# Designing a minibinder against ADAT2

Target, ADAT2: MRNNYINLVIETALNEAEIALLEGEVPVSCVMKFGNIIIKTHNTTNKSCDPLKHCELDAIREYQRFHMSNTNDIIMFITLEPCTMCCRIITDFKERFIKCNLKLFFGVYNDIFGNLKITGNTFGECIYDERCIEIIKRFYEQQNPNTVNI

Starting binder: MSDDDDAFFRLPSPRERRAAAEYVELVINRFRSGPFDVDDFDDEERRLVRRLFDPGRSLEERLRTIHRLEFSLAYNPDSPAYRRRRRRRRR

Predicted complex (target, then binder):
């Protein structure tokens, strides 16, 4: 109940990350909500063989393709803190491609190569949800330690 | 296309490639001078680090290597770095 539209966004993102898990992808997802529209994407890096197919970039590309007339403010939620590559691309998107405000949230920090760890600077706001970590751990529990992942 | 930037282009743009190259360099610098102790890597993680530093690897190969390395160090229960962090935080 204290969880308005931001909790809807978080629950949508977790459901989308479950789809990534079922598809054999690292379960990271992105949701963009504006007005009555919801864009939801998940990681497809393994399936596509394209290392730039991150969920946050795919969400931006869908927005650019179909929603450039939007004037509503955007809530963007990513289950895992973006890396510096994605942060720069999100910044370019905010500055060059939208006429509204975009507010970025994420569920957990990326303590290895996340933007804060790498640059020392914050990007977006953490709305911590342990389920964002737990789903990634489930991915590794499903992997055969003697196979290609790792 | 003009070759610099295209808002609707689904393929890697020059801006996206520059952002990716910068990210790769930032990650490489973390291994050169950062907090990682090579004794905390398993054999596969050491192999991935060697691939990351290999000058013959493309940008795309380096990004794939970073992806695998990042998630192994953070979440793989067989990673010594992951296990050391878990032991310190024992229930």
């Amino acid at each position: 109940m204290r969880n308005n539209y931001i909790n809807l966004v978080i629950e949508t993102a977790l459901n989308e990350a479950e789809i990534a898990l079922l598809e054999g992808e690292v379960p990271v997802s992105c949701v963009m909500k504006f007005g009555n529209i919801i864009i939801k994407t998940h990681n497809t890096t393994n399936k596509s063989c394209d290392p730039l197919k991150h969920c946050e970039l795919d969400a931006i590309r869908e927005y650019q393709r179909f929603h450039m007339s939007n004037t509503n403010d955007i809530i963007m939620f990513i289950t895992l803190e973006p890396c510096t590559m994605c942060c720069r691309i999100i910044t370019d998107f905010k500055e060059r491609f939208i006429k509204c405000n975009l507010k970025l949230f994420f569920g957990v920090y990326n303590d290895i190569f996340g933007n804060l760890k790498i640059t020392g600077n914050t990007f977006g706001e953490c709305i911590y949800d342990e389920r964002c970590i737990e789903i990634i751990k489930r991915f590794y529990e499903q992997q055969n330690p003697n196979t290609v992942n790792i | 296309m003009s070759d610099d930037d295209d808002a609707f282009f689904r393929l890697p743009s020059p801006r996206e490639r520059r952002a990716a190259a910068e990210y790769v360099e930032l990650v490489i610098n973390r291994f050169r001078s950062g907090p990682f102790d090579v004794d905390d890597f398993d054999d596969e993680e050491r192999r991935l680090v060697r691939r990351l530093f290999d000058p013959g690897r493309s940008l795309e190969e380096r990004l794939r290597t970073i992806h695998r390395l990042e998630f192994s160090l953070a979440y793989n229960p067989d990673s010594p770095a992951y296990r050391r962090r878990r032991r310190r935080r024992r229930r």

All structures and binding effects described here are computed, not measured.

## 1. What does F36Q+L73F do?

In the starting binder, Phe36 touches target Phe113, and Leu73 touches target Ile112. Predicted binding is essentially unchanged, so the start remains the current lead. The binder shifts, and its Phe73 reaches both target residues, perhaps offsetting the contact that Gln36 gives up.

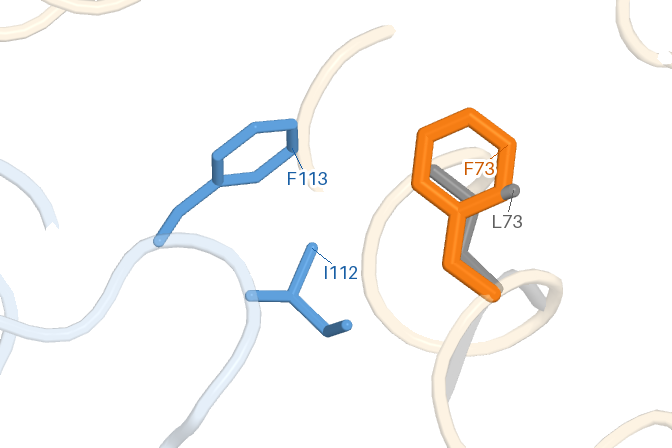
L73F beside target Ile112 and Phe113, with the old side chain gray, the new one orange and target residues blue. Each close-up shows one of several predicted models, with close polar atoms joined by dashes; the text goes by what most predictions agree on, which may be fewer bonds.

## 2. How does D5E+R68L fare?

Binder Asp5 has no stable contact, while Arg68 hydrogen-bonds to the backbone of target Ile150. The pair is computed to be neutral. Glu5 stays free and Leu68 only grazes target Asn46, suggesting that the hydrogen bond is dispensable.

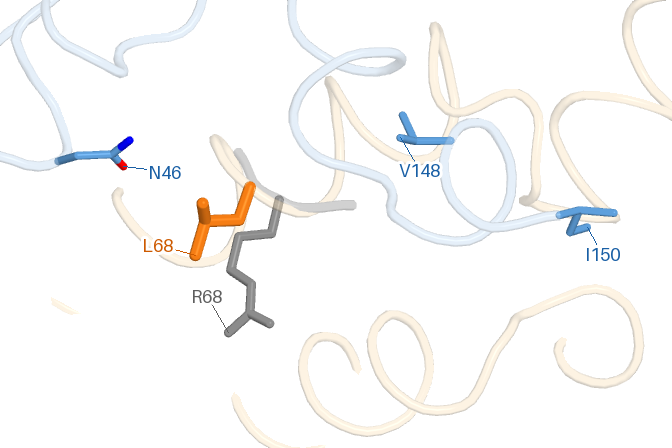
R68L with target Asn46, Val148 and Ile150.

## 3. What about R68M+E70A?

Alongside Arg68, this design replaces binder Glu70, which hydrogen-bonds to target Asn110 and rests against Ile112 and Phe113. It is predicted to bind far more weakly. Met68 holds no contact, and Ala70 keeps only target Phe113. Since losing Arg68 is tolerated in design 2, removing the glutamate is the likelier cause.

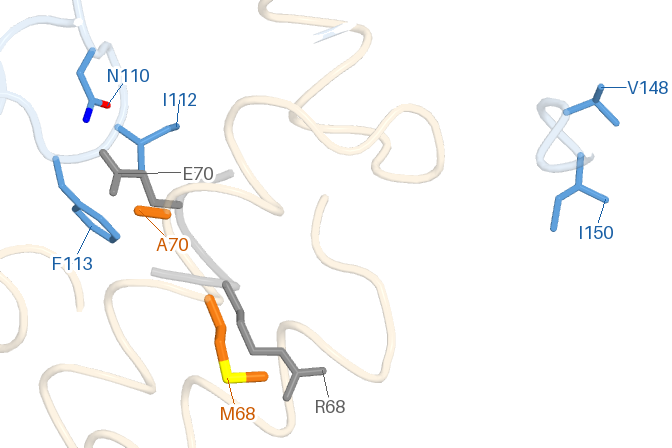
R68M+E70A with target Asn110, Ile112, Phe113 and Ile150.

## 4. Does E22Q+R86K matter?

Binder Glu22 forms a salt bridge with target Arg88, and binder Arg86 lies near the similarly charged target Lys137. Expected affinity stays about level. Gln22 hydrogen-bonds to the same arginine, plausibly an adequate substitute, and Lys86 preserves the positive charge.

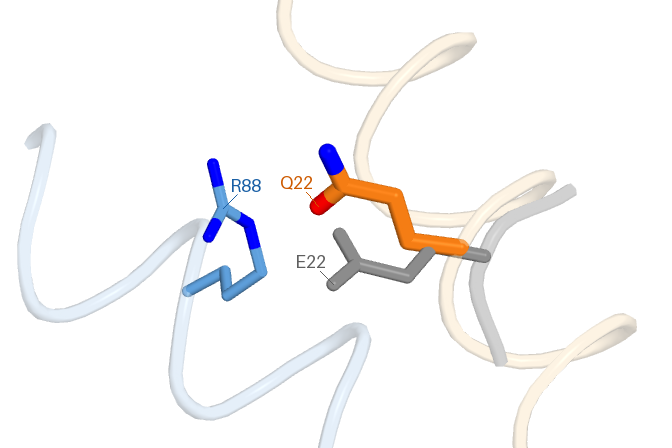
E22Q with target Arg88.

## 5. What follows from R18L+R68K?

Binder Arg18 has no lasting partner, while Arg68 holds target Ile150. The computed effect is negligible. Neither new side chain engages the target, again suggesting that this contact is optional, though binder Arg85 gains a salt bridge to target Asp111.

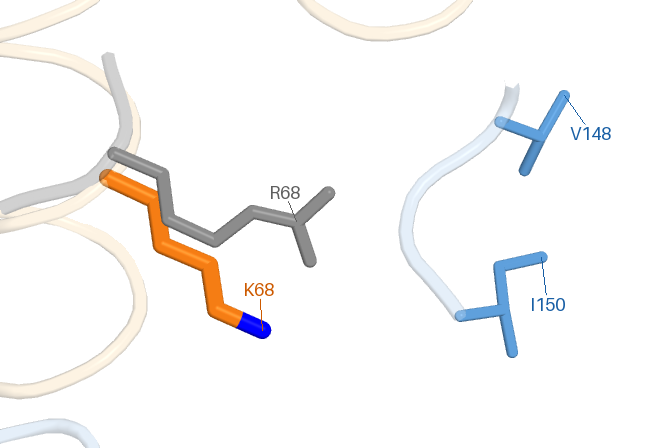
R68K with target Val148 and Ile150.

## 6. How does R15K+F36D compare?

Binder Arg15 pairs with target Asp92 near Arg96, and binder Phe36 leans on target Phe113. Binding is predicted to hold steady. Lys15 keeps the salt bridge. Asp36 disengages, but the binder shifts and its Leu69 meets target Phe113, possibly compensating.

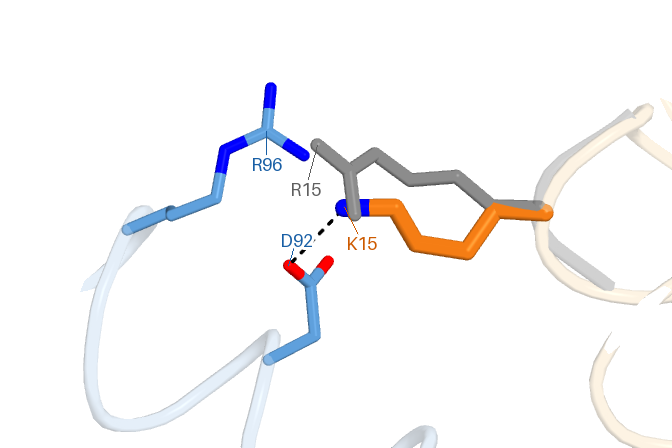
R15K with target Asp92 and Arg96.

## 7. What happens with A20G+F31S+E70Y?

Binder Ala20, Phe31 and Glu70 contact target Met85, Phe113 and Asn110, respectively. These edits are expected to reduce affinity. Tyr70 reaches target Leu80 but lacks the hydrogen bond, Ser31 loses contact, and Gly20 barely reaches its partner. Any of these losses could contribute, as could glycine's tendency to loosen helices.

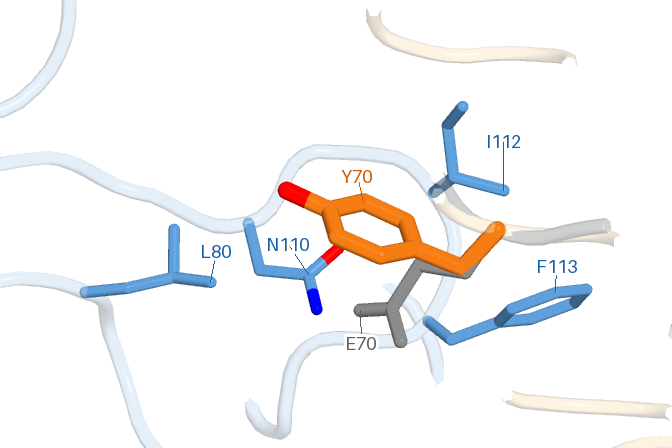
E70Y with target Leu80, Asn110, Ile112 and Phe113.

## 8. What comes of P12Y+R86L?

Pro12, in a binder loop, touches target Leu52, while binder Arg86 sits near target Lys137. This design is predicted to bind more tightly and becomes the current lead. The binder shifts, and its Tyr12 hydrogen-bonds to target Asp50 while lying against Leu52, Leu57 and Arg61. Binder Phe8 also settles onto target Asp50, Pro51 and Leu52. Broader packing may explain the gain, though Leu86 also removes a possible charge repulsion.

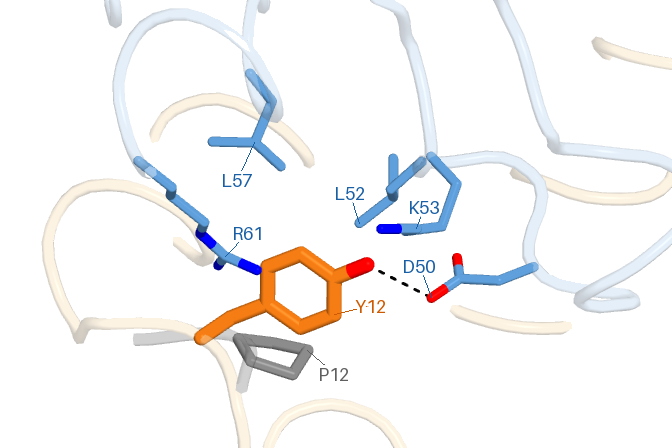
P12Y with target Asp50, Leu52, Leu57 and Arg61.

## 9. How does Y23I+F31Q+L73Y fare?

Binder Tyr23 contacts target Cys83, Met85 and Phe113, while binder Phe31 and Leu73 touch target Phe113 and Ile112, respectively. The combination is computed to be strongly unfavorable. The binder cannot be placed reliably, so no contacts are available to explain the result.

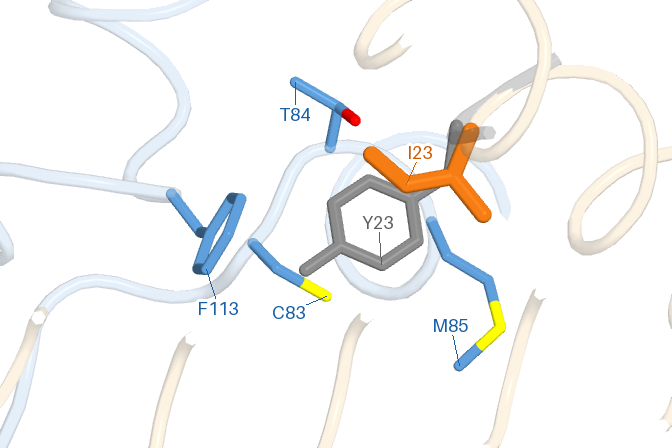
Y23I with target Cys83, Thr84, Met85 and Phe113.

## 10. What does A20L+E70D do?

In the current lead, Ala20 brushes target Leu52 and Met85, and Glu70 still bonds to target Asn110. A large drop in affinity is expected. Asp70 keeps that bond but loses target Ile112, while Leu20 packs against both of alanine's neighbors. The shorter acid may fit poorly, or leucine may be too bulky.

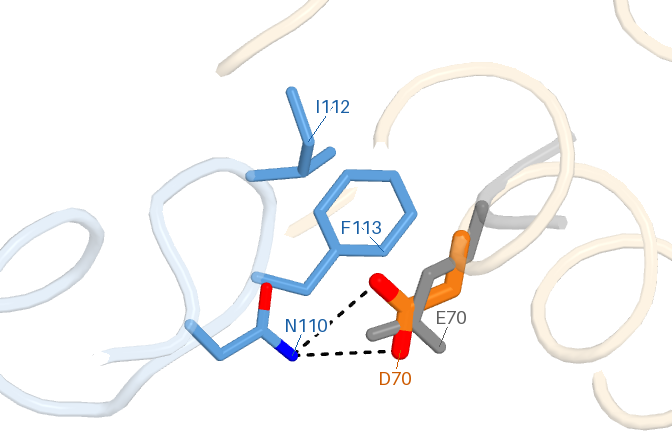
E70D with target Asn110, Ile112 and Phe113.

## 11. What about F9M+E16A?

Binder Phe9 touches target Leu52, and Glu16 forms a salt bridge with target Arg61. The pair is predicted to impair binding. Both interactions vanish, the binder shifts, and its Phe8 leaves the target loop around Pro51. Lost charge pairing and lost packing are both plausible causes.

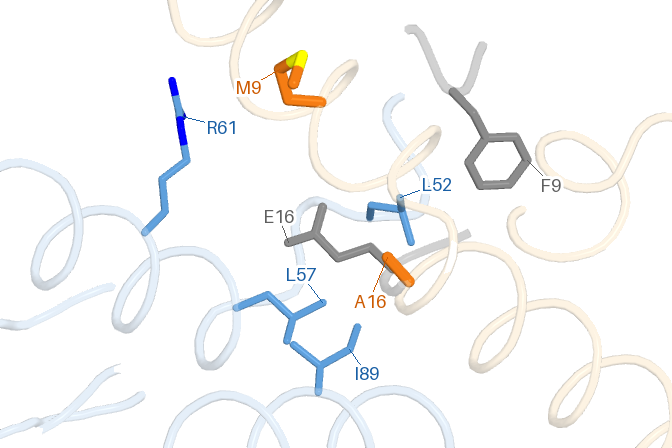
F9M+E16A with target Leu52, Leu57, Arg61 and Ile89.

## 12. How does F9I+R30E+E70L compare?

Besides binder Phe9 and Glu70, this changes Arg30, which hydrogen-bonds to the backbone of target Lys117. Weaker binding is predicted. Ile9 loses target Leu52, while Glu30 and Leu70 keep their packing but forfeit their hydrogen bonds. Packing alone may not replace those polar links.

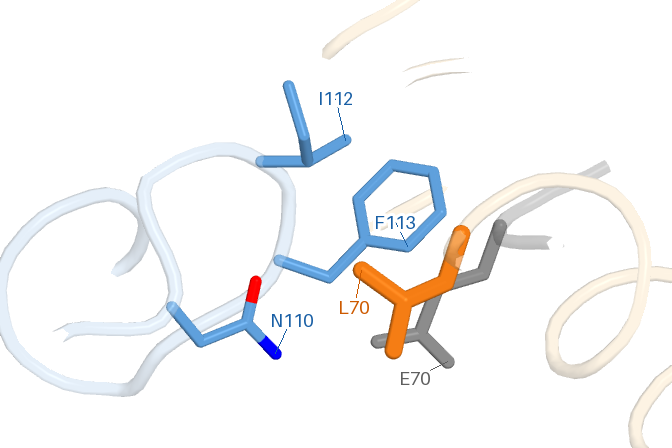
E70L with target Asn110, Ile112 and Phe113.

## 13. Does Y12V+L63F matter?

Binder Tyr12 spans target Asp50, Leu52, Leu57 and Arg61, and binder Leu63 touches target Leu52. The edits are computed to be unfavorable. In the shifted complex, Phe63 adds target Pro51 and Met85, but Val12 holds nothing. Losing the tyrosine probably outweighs the added packing.

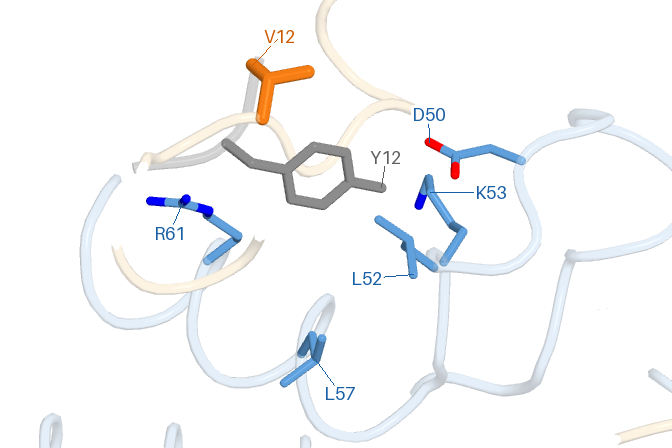
Y12V with target Asp50, Leu52, Leu57 and Arg61.

## 14. What happens with Y12Q+R15H?

Binder Tyr12 hydrogen-bonds to target Asp50, and Arg15 pairs with target Asp92. Replacing both is expected to reduce affinity. The binder moves, Gln12 bonds only to target Arg61, and His15 touches target Asp92 without a salt bridge. Glutamine's lack of a ring and histidine's mostly neutral state could each contribute.

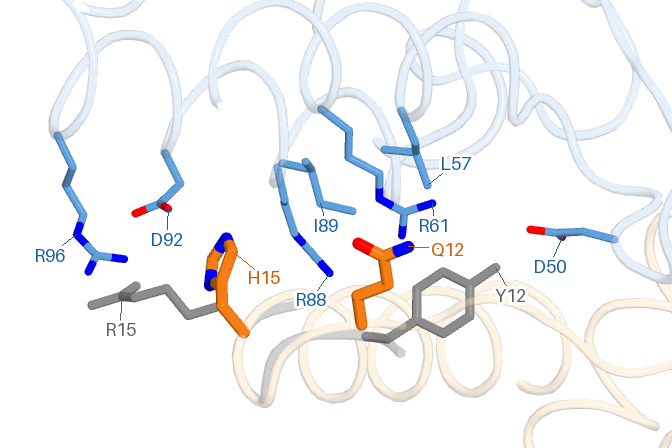
Y12Q+R15H with target Asp50, Arg61, Asp92 and Arg96.

## 15. What follows from V27Y+R68Y?

Binder Val27 rests on target Phe113, and Arg68 bonds to target Ile150. This design is predicted to bind more weakly. Tyr27 keeps its partner, Tyr68 has none, and binder Arg30 switches its backbone bond from target Lys117 to Ile112. Because position 68 tolerates some replacements, crowding at 27 seems the likelier cause.

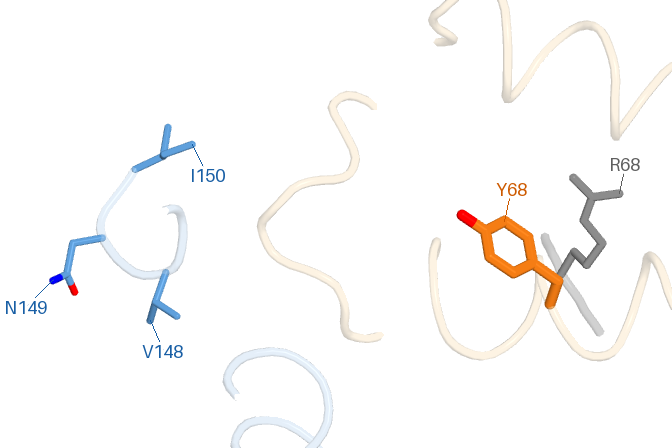
R68Y with target Val148, Asn149 and Ile150.

## 16. How does Y23R+E60F+Y75R fare?

Binder Tyr23 touches target Cys83, Met85 and Phe113. Binder Glu60 has no stable partner, and Tyr75 lies on target Ile136 and Tyr140. Together the edits are predicted to improve binding, making this the current lead. Phe60 meets target Pro51, Arg23 keeps target Cys83 and Met85, and Arg75 keeps target Tyr140. An aromatic ring against proline may help, but other contacts are lost and no edit is tested alone.

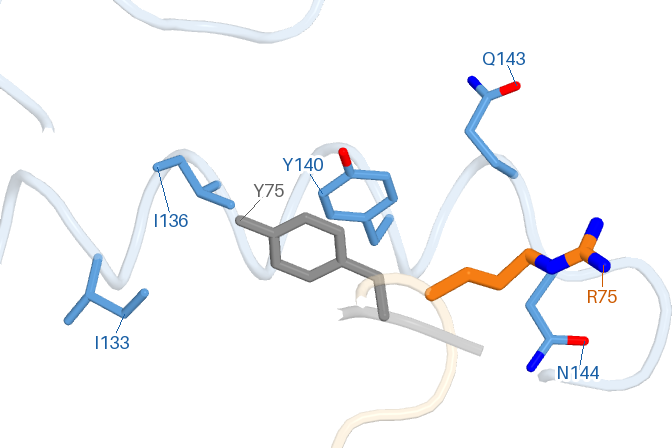
Y75R with target Ile136, Tyr140 and Gln143.

## 17. What does R30V+E70H+R75Q do?

Binder Arg30 and Glu70 hydrogen-bond to target Lys117 and Asn110, respectively, while Arg75 touches target Tyr140. The result is computed to be unfavorable. All three replacements retain their packing, so the loss of both hydrogen bonds is a likely reason.

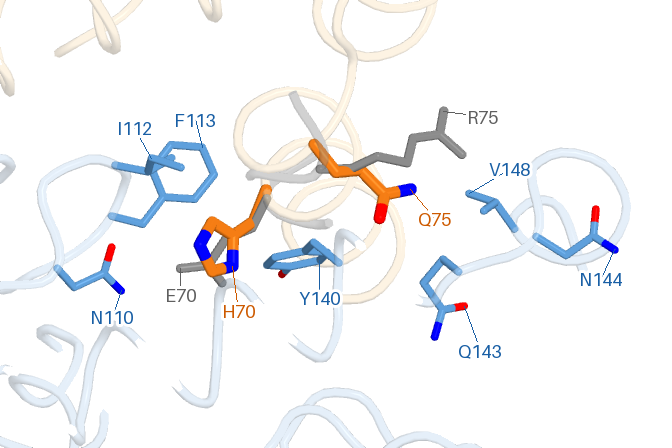
E70H+R75Q with target Asn110, Ile112, Phe113 and Tyr140.

## What does ADAT2 want from a binder?

The best predicted binder is design 16, which carries P12Y+Y23R+E60F+Y75R+R86L relative to the start.

Final sequence: MSDDDDAFFRLYSPRERRAAAERVELVINRFRSGPFDVDDFDDEERRLVRRLFDPGRSLFERLRTIHRLEFSLARNPDSPAYRRRLRRRRR

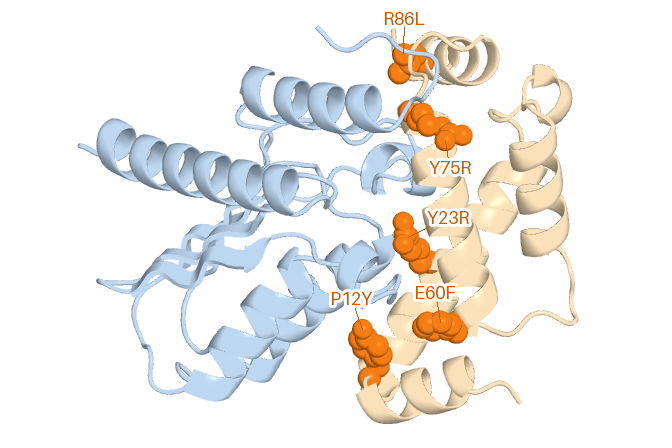
The final complex, with the target pale blue, the binder pale orange and side chains that differ from the start as orange spheres.

The predictions favor tyrosine at binder position 12, offering a broad ring and a hydrogen bond beside target Asp50 and Leu52, together with uncharged leucine at binder position 86. They also favor binder Phe60 against target Pro51, combined with binder Arg23 and Arg75. Because edits always come in groups, each residue's role is an inference.

Among the binder's polar residues, Glu70 has the strongest case for keeping: it bonds to target Asn110 while lying along Ile112 and Phe113, and every design replacing it is predicted to bind more weakly. The predictions also favor an acid at binder position 16 for target Arg61, a positive charge at 15 for target Asp92, and arginine at 30 for the backbone of target Lys117.

Binder positions 22, 36 and 68 appear to accept some variation. The changes to avoid, on these predictions, are smaller side chains at 12, glycine or leucine for Ala20, a bulky ring for Val27, and polar replacements for Phe31, which helps cover target Phe113.